Substitutions in an antibody Fv modelled against a DUF971 domain-containing protein

The target was a DUF971 domain-containing protein from Pseudomonadota, with the sequence: MMNVPHEIRLNAERNVLTLVYADAIYDLSAEYLRVYSPSAEVRGHGVGQEILQTGKRFVQITNLVGAGNYALKICFSDGHDSGLYDWHYLHNLAIKHDILWQDYLTRLNDAACSREFDDQAKKTVHGCGTCGKH

The starting Fv, numbered sequentially along its heavy chain (HC) and light chain (LC), was: VH: QVQLQQSGAELVRPGTSVKISCKASGYTFTSYFMGWVKQRPGHGLEWIGDIYPRSGKTNYNEKFKGKATLTADTSSSTAYMQLSSLTSEDSAVYFCATSVFAVRYWGQGTTLTVSS VL: DIQMTQSSSSFSVSLGDRTTITCKASEDIVGWLAWFQQKPGNAPRLLISGASTLQTGVPSRFSGSGSGKDYTLSITSLQTEDVATYYCQQVLFLPRTFGGGTKLEIK

The two are predicted to dock like this:
């Protein structure tokens, strides 16, 4: 069986997707899903070429579109709609949540970027291109 | 065999509270959300909310916040729904329901009559 | 909240005929849809999960189909025991929501 959850839930605020499995539930924020979108816009073209996502704290899931029985396309309030999340990938996001979330926060801190504001330039893991004027 | 056994019918006065039970057997009670559904004649089925018994995490339909309180006792494998400040609009059949391996199981229903 | 619309509240259908009951979601629910049968005095009975998966013990004359926002329940060769009210429910968004029900009657 693919790692398909028993149940999927989207909360009323559309900012938490819950995956229900036999032994556990996992709450994945829309932000977490957005910043770990498997799209080329986020992953880049290889290891070390991931594009740090910023300013995504308040994104909502606006639509979930089925791709056969194997994946979900997740659409976000910032217009991002190119991520196709297969069930295996979603399961990995769920079980590795704490590690991946902490990795994301570390990358933001190292780049002096914000969860609240989208910085003016998208960057690889080398940092955002925006420095405060003052 | 999965079974959900609800407490019996209730006849109560307006302004009081009632607590309906749903005793589960035949599966791992703590591993699945237990949901609650209201059915009035002419109003179809309304989802009230659910509870994850392992953690006590609840989700409520906004329409029933303040009306319904969901709890679970893992030692007795029993879920509870308390309805407060009862009015005639609370007269209904109430079901507990859970999904185990993608199969939905329902309790037999508990009829609540609020006399007024 | 996701509105689930069943376009007909009732049908009268002849024995042996085919009928379909439709259910439309206000947003894409990705096939996370269940169909229930309910007879008076009884709890609902799950017929179809995941839009198209027939449950054990449900007669093969029942089938489900659909994707996105649009779903159907089909009953071929209608029998007297199929007289009931049929509900769809989306099981993706919170709060969970049911269609208004479709009552099926025999002419």
């Amino acid at each position: 069986m693919m790692n398909v959850p028993h149940e999927i839930r989207l909360n009323a605020e559309r900012n938490v997707l819950t995956l229900v499995y036999a032994d556990a539930i996992y709450d994945l924020s829309a932000e977490y899903l957005r910043v770990y979108s498997p799209s080329a816009e986020v992953r880049g073209h290889g290891v070390g070429q991931e594009i740090l996502q910023t300013g995504k704290r308040f994104v909502q899931i606006t639509n979930l579109v089925g791709a056969g029985n194997y994946a979900l396309k997740i659409c976000f309030s910032d217009g991002h709609d190119s991520g196709l999340y297969d069930w295996h990938y979603l399961h990995n996001l769920a079980i590795k949540h704490d590690i991946l979330w902490q990795d994301y926060l570390t990358r933001l801190n190292d780049a002096a970027c914000s969860r609240e504001f989208d910085d003016q330039a998208k960057k690889t893991v080398h940092g955002c291109g925006t420095c405060g004027k003052h | 065999q999965v079974q959900l056994q609800q407490s019996g019918a209730e006849l109560v006065r307006p302004g009081t509270s009632v607590k309906i039970s749903c005793k589960a057997s035949g599966y791992t009670f703590t591993s699945y959300f237990m949901g609650w559904v209201k059915q009035r004649p002419g109003h179809g089925l309304e989802w009230i909310g659910d509870i994850y018994p392992r953690s006590g995490k609840t989700n409520y339909n906004e329409k029933f916040k303040g009306k319904a309180t969901l709890t679970a006792d893992t030692s007795s494998s029993t879920a509870y729904m308390q309805l407060s400040s009862l009015t005639s609009e609370d007269s209904a059949v109430y079901f507990c329901a859970t999904s185990v391996f993608a199969v939905r199981y329902w309790g037999q229903g508990t009829t609540l009559t609020v006399s007024s | 909240d996701i509105q689930m619309t069943q376009s007909s509240s009732s049908f009268s259908v002849s024995l042996g005929d085919r009928t379909t009951i439709t259910c439309k979601a206000s947003e894409d629910i990705v096939g996370w849809l269940a169909w229930f049968q309910q007879k008076p005095g009884n709890a609902p009975r799950l017929l179809i999960s995941g839009a198209s998966t027939l449950q054990t013990g449900v007669p093969s004359r029942f089938s489900g189909s659909g994707s996105g926002k649009d779903y159907t329940l089909s009953i071929t060769s209608l029998q007297t025991e199929d007289v009931a009210t049929y509900y769809c429910q989306q099981v993706l968004f919170l709060p969970r929501t049911f269609g208004g029900g479709t009552k099926l009657e025999i002419k």

All structures were computed, and the effect of each substitution was inferred from those predictions rather than measured.

In the first step, the variant with HC S31H and HC F101L was predicted to bind the target far better, and it became the incumbent. HC S31, in CDR-H1, had only grazed target Y21 and A22, whereas the longer histidine packed against target D23. In CDR-H3, HC F101 had scarcely reached target H6, while the leucine settled against target A22. HC Y32 also gained a hydrogen bond to the A22 backbone. The pair appeared to secure this target loop, although the credit could not be divided between them.

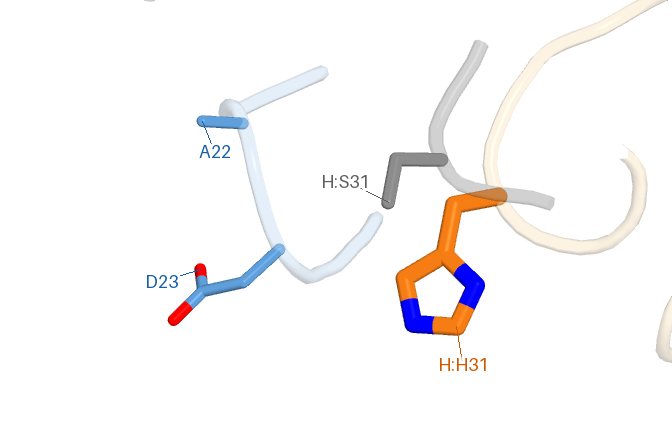
HC S31H is shown beside target A22 and D23, with the old side chain gray, the new one orange and target residues blue. Throughout, dashed lines are the polar contacts of just the one model drawn; the text goes by what most predictions agree on, which may be fewer bonds.

The second step combined HC H31S with LC V91L, and its predicted effect was strongly unfavorable. The restored serine made no steady contact, and both the HC Y32 hydrogen bond and the HC L101 packing at target A22 disappeared. LC L91, in CDR-L3, merely brushed target E7 and I8, much as valine had brushed I8. This suggested that the histidine supported its neighbors' contacts, though the LC substitution may have contributed.

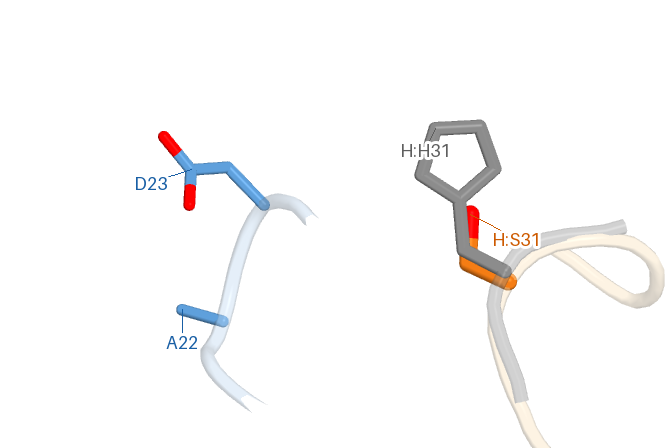
HC H31S is shown with target A22 and D23.

With HC L101Y and LC F93D, the third step gave a far weaker predicted binder, for which no reliable pose emerged. HC L101 had rested on target A22, and LC F93, in CDR-L3, on target L10 and R14. Tyrosine may have been too bulky for the first site. Aspartate, though complementary in charge to R14, could not supply the broad nonpolar face that suits leucine and the aliphatic stem of arginine.

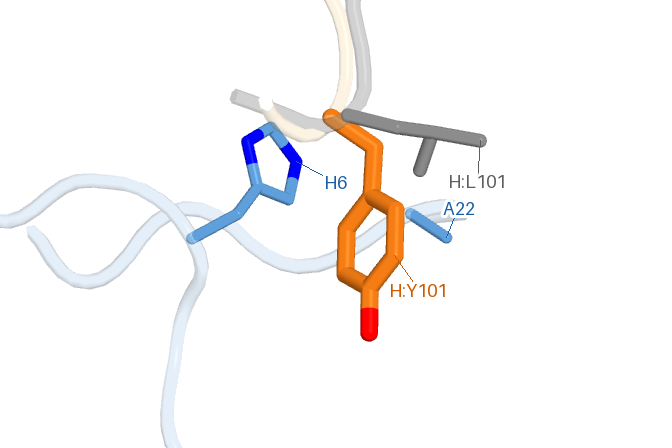
HC L101Y is overlaid on the earlier pose, with target H6 and A22.

When LC L94F and LC R96G were modelled in the fourth step, the complex was greatly destabilized, and its arrangement became uncertain. LC L94 had packed against target R9 and N11 and formed a backbone hydrogen bond with target L10. LC R96 had made a salt bridge with target E7, while lying near the like charge of R9. A rigid ring might have disturbed the backbone pairing, and glycine would have left a gap and loosened CDR-L3.

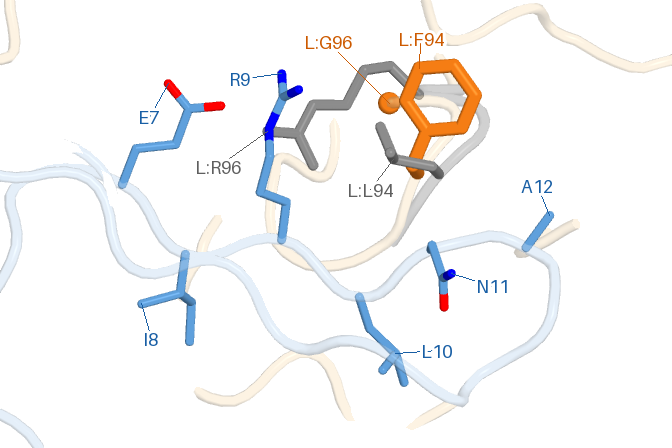
LC L94F and LC R96G are overlaid on the earlier pose, with target E7 to A12.

Following HC F33L and LC W32R in the fifth step, the Fv was expected to bind much less tightly, and it could not be placed with confidence. HC F33 had covered target R9 and I25, and LC W32, in CDR-L1, had lain across target H6, E7 and I8. Both substitutions removed flat aromatic surfaces suited to packing against strands. Any attraction between the new arginine and E7 was apparently insufficient to compensate.

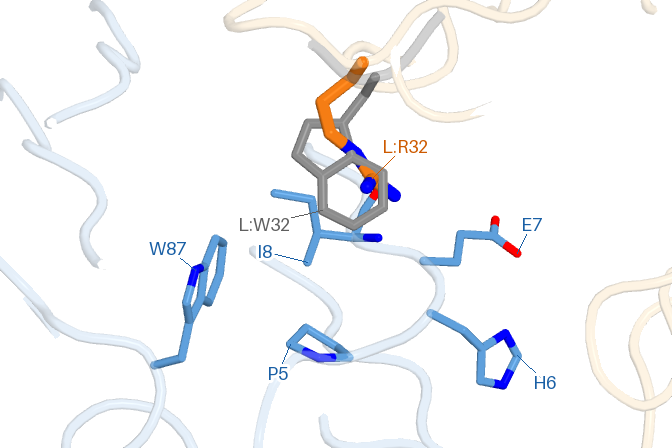
LC W32R is overlaid on the earlier pose, with target P5, H6, E7, I8 and W87.

The sixth step, HC Y52F with HC A102P, moved predicted binding sharply downward. In CDR-H2, phenylalanine preserved the tyrosine's packing on target I25, whereas the proline lost the alanine's faint contact with target H6. HC H31, F33 and R54 gained contacts with target A22, V20 and D23, respectively. However, HC Y32 and L101 released A22, and LC W32 released H6. Proline may have reshaped CDR-H3, although its effect was not isolated.

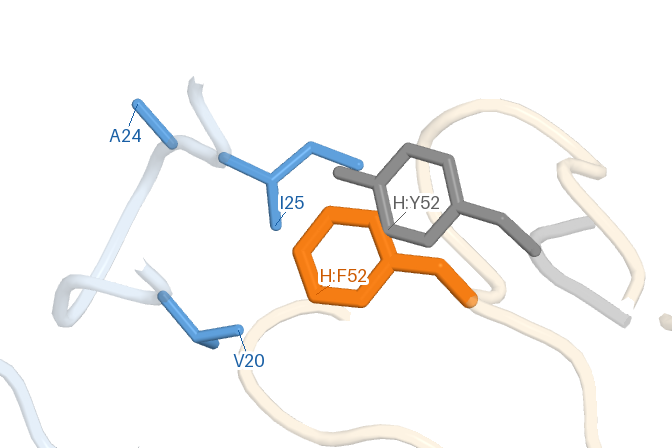
HC Y52F is shown with target V20, A24 and I25.

The HC R54Y and LC V30L variant of the seventh step bound far worse in the prediction and lacked a dependable pose. HC R54, in CDR-H2, had only skimmed target D23, but its charge may have been useful near that acid. LC V30, in CDR-L1, had fitted against target L64, V65 and L72, a hydrophobic patch where leucine would need more room. The contacts did not establish which change mattered.

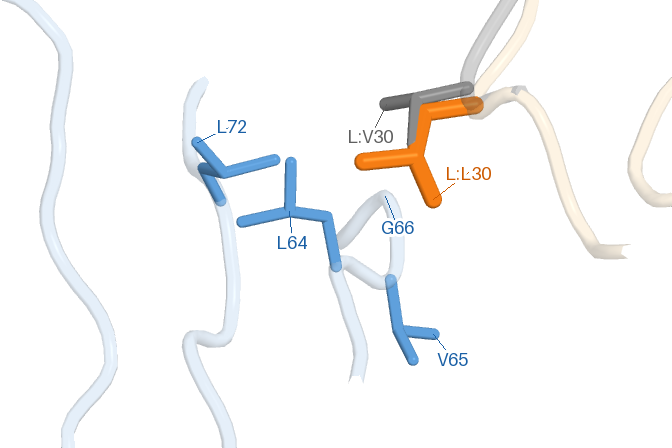
LC V30L is overlaid on the earlier pose, with target L64, V65, G66 and L72.

In the eighth step, LC V30A and LC L92S had a markedly unfavorable computed effect. The alanine retained only target V65. The serine, in CDR-L3, kept the backbone hydrogen bond to target L10 but gave up the leucine's packing on target I8 and L64. HC F33 gained target V20, yet the HC Y32 and L101 contacts with A22 were lost, as was that of LC W32 with H6. Shrinking both side chains probably left the hydrophobic patch poorly covered.

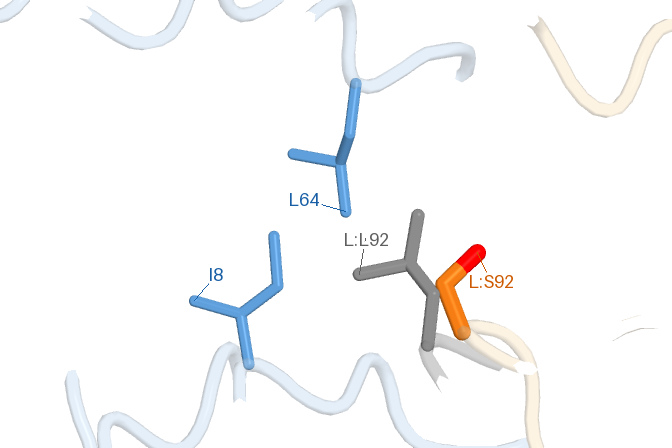
LC L92S is shown with target I8 and L64.

LC L92F with LC F93L, the ninth step, produced a much weaker predicted binder than the incumbent. LC F92 reached target L64 and L72 but lost I8 and the backbone hydrogen bond to L10. LC L93 held target L10 but no longer R14. Packing also lapsed between HC L101 and target A22, LC V30 and V65, and LC W32 and E7. Since the exchange preserved overall hydrophobicity, side-chain shape seemed to matter here.

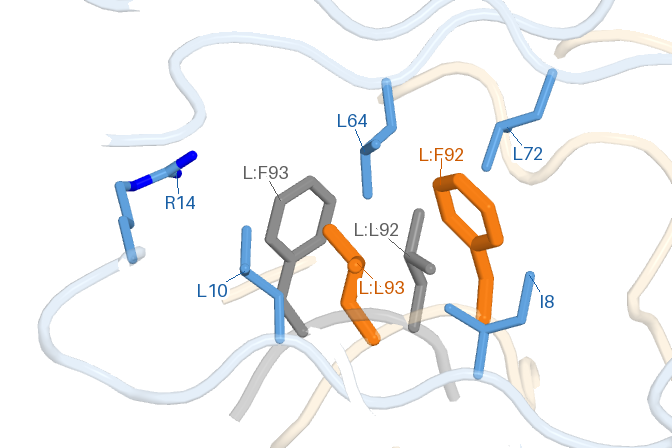
LC L92F and LC F93L are shown with target I8, L10, R14, L64 and L72.

Modelling HC Y52N and LC R96F in the tenth step stabilized the complex, and this variant became the incumbent. The asparagine kept only marginal contact with target I25. LC F96 surrendered the salt bridge to target E7 but packed on R9, replacing a like-charge encounter with a ring suited to arginine. HC F33 extended onto target T18 and V20, and HC L101 took over target H6 from HC Y32. Relief of repulsion and closer packing were both plausible causes.

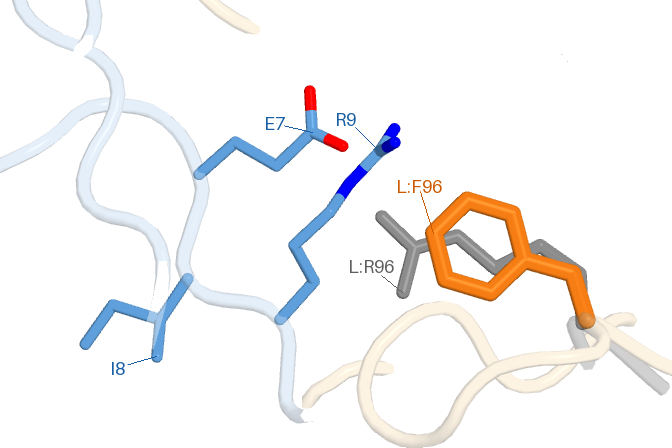
LC R96F is shown with target E7, I8 and R9.

After LC L92N and LC F93L in the eleventh step, the Fv was expected to bind far less tightly, and no convincing pose was found. Polar asparagine was a poor match for target I8 and L64, which leucine had covered, and LC 93 again lost the ring that had spanned target L10 and R14. The result echoed the eighth and ninth steps without separating the two positions.

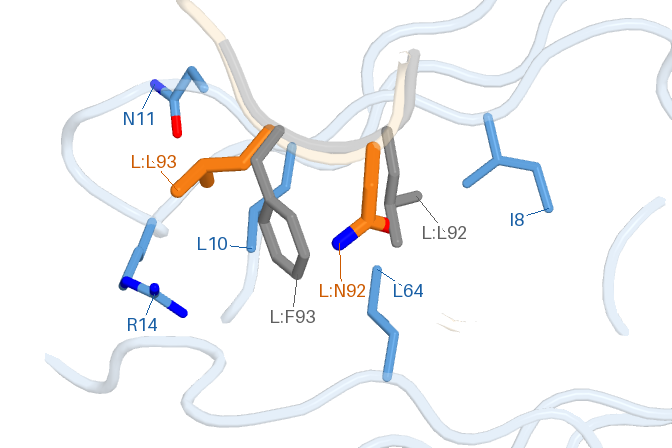
LC L92N and LC F93L are shown with target I8, L10, N11, R14 and L64.

For the twelfth step, LC V91Y with LC F96Q, predicted binding moved neither up nor down appreciably, and the incumbent was retained. The tyrosine packed on target E7, where valine had only brushed I8, while the glutamine nearly lost the phenylalanine's contact with target R9. The gain may have offset the loss. Alternatively, removing the positive charge at LC 96 may have mattered more than providing a ring.

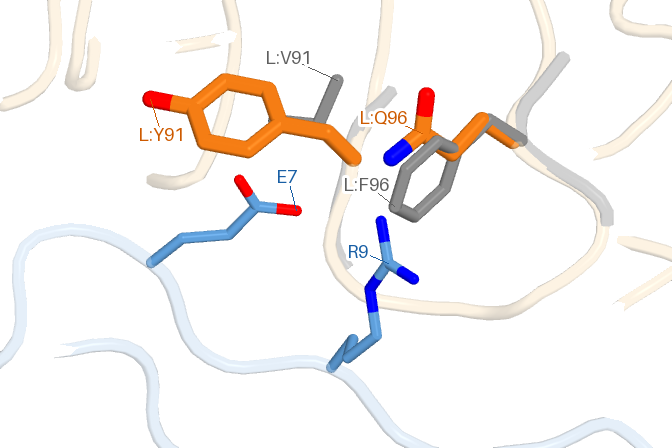
LC V91Y and LC F96Q are shown with target E7 and R9.

The thirteenth variant, HC N59T with LC F93D, was predicted to bind far worse and had no well-defined pose. HC N59, in CDR-H2, had been peripheral to target R9, whereas LC F93 had packed on target L10 and R14. Because the third step shared both the aspartate and the outcome, loss of that packing was the likelier cause.

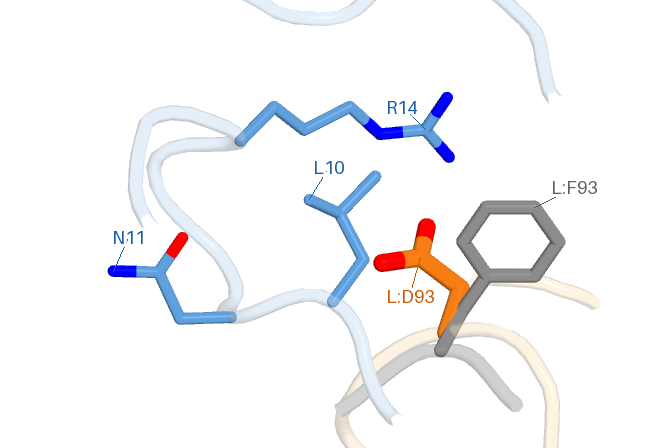
LC F93D is overlaid on the earlier pose, with target L10, N11 and R14.

In the fourteenth step, HC A102W and LC V30L had an unfavorable predicted effect. The tryptophan packed on target P5 and H6, where alanine had hardly reached H6, and the leucine added target V65 to the valine's contact with L64. These added contacts did not explain the decline, though crowding was possible. The retained pose indicated that LC V30L did not invariably disrupt docking.

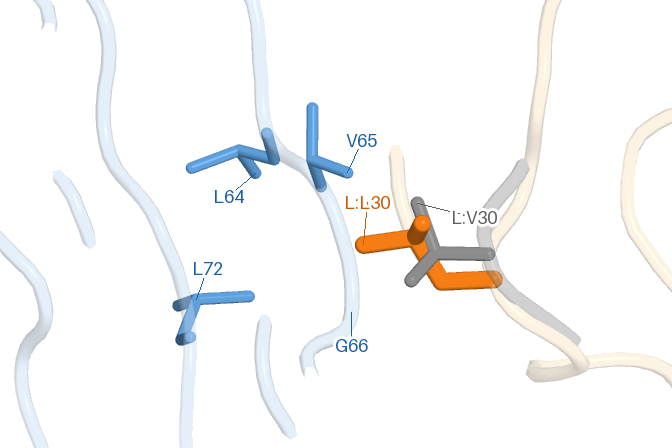
LC V30L is shown with target L64, V65, G66 and L72.

The best design was therefore that of the tenth step, carrying HC S31H, Y52N and F101L and LC R96F. It had a confidently modelled interface and was predicted to bind far better than the starting Fv. Its sequence was: VH: QVQLQQSGAELVRPGTSVKISCKASGYTFTHYFMGWVKQRPGHGLEWIGDINPRSGKTNYNEKFKGKATLTADTSSSTAYMQLSSLTSEDSAVYFCATSVLAVRYWGQGTTLTVSS VL: DIQMTQSSSSFSVSLGDRTTITCKASEDIVGWLAWFQQKPGNAPRLLISGASTLQTGVPSRFSGSGSGKDYTLSITSLQTEDVATYYCQQVLFLPFTFGGGTKLEIK

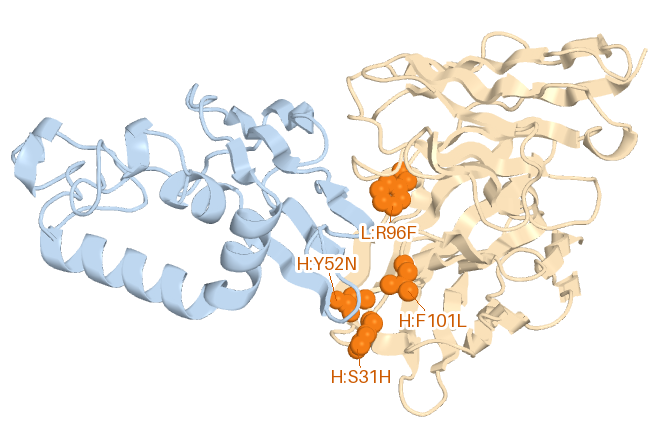
The final complex is shown with the target pale blue, the binder pale orange and side chains differing from the start as orange spheres.

Taken together, the predictions favored close packing along target H6 to N11. This came from tryptophan at LC 32, leucines at LC 92 and 94, both with backbone hydrogen bonds to L10, and phenylalanine at LC 93 over L10 and R14. Valine at LC 30 covered target L64, and LC E27 formed a salt bridge with R14. Target R9 was best served by the charge of HC D50, an uncharged side chain such as phenylalanine at LC 96, and the ring of HC F33, which also covered T18, V20 and I25. At target A22 and D23, the favored arrangement was histidine at HC 31, a hydrogen-bonding tyrosine at HC 32 and leucine at HC 101.

With the caveat that substitutions were always made in pairs, the predictions argued against replacing the aromatics at HC 33, LC 32 and LC 93, and against polar or aromatic residues at LC 92. They also disfavored resizing LC 30, glycine at LC 96, and proline or tryptophan at HC 102.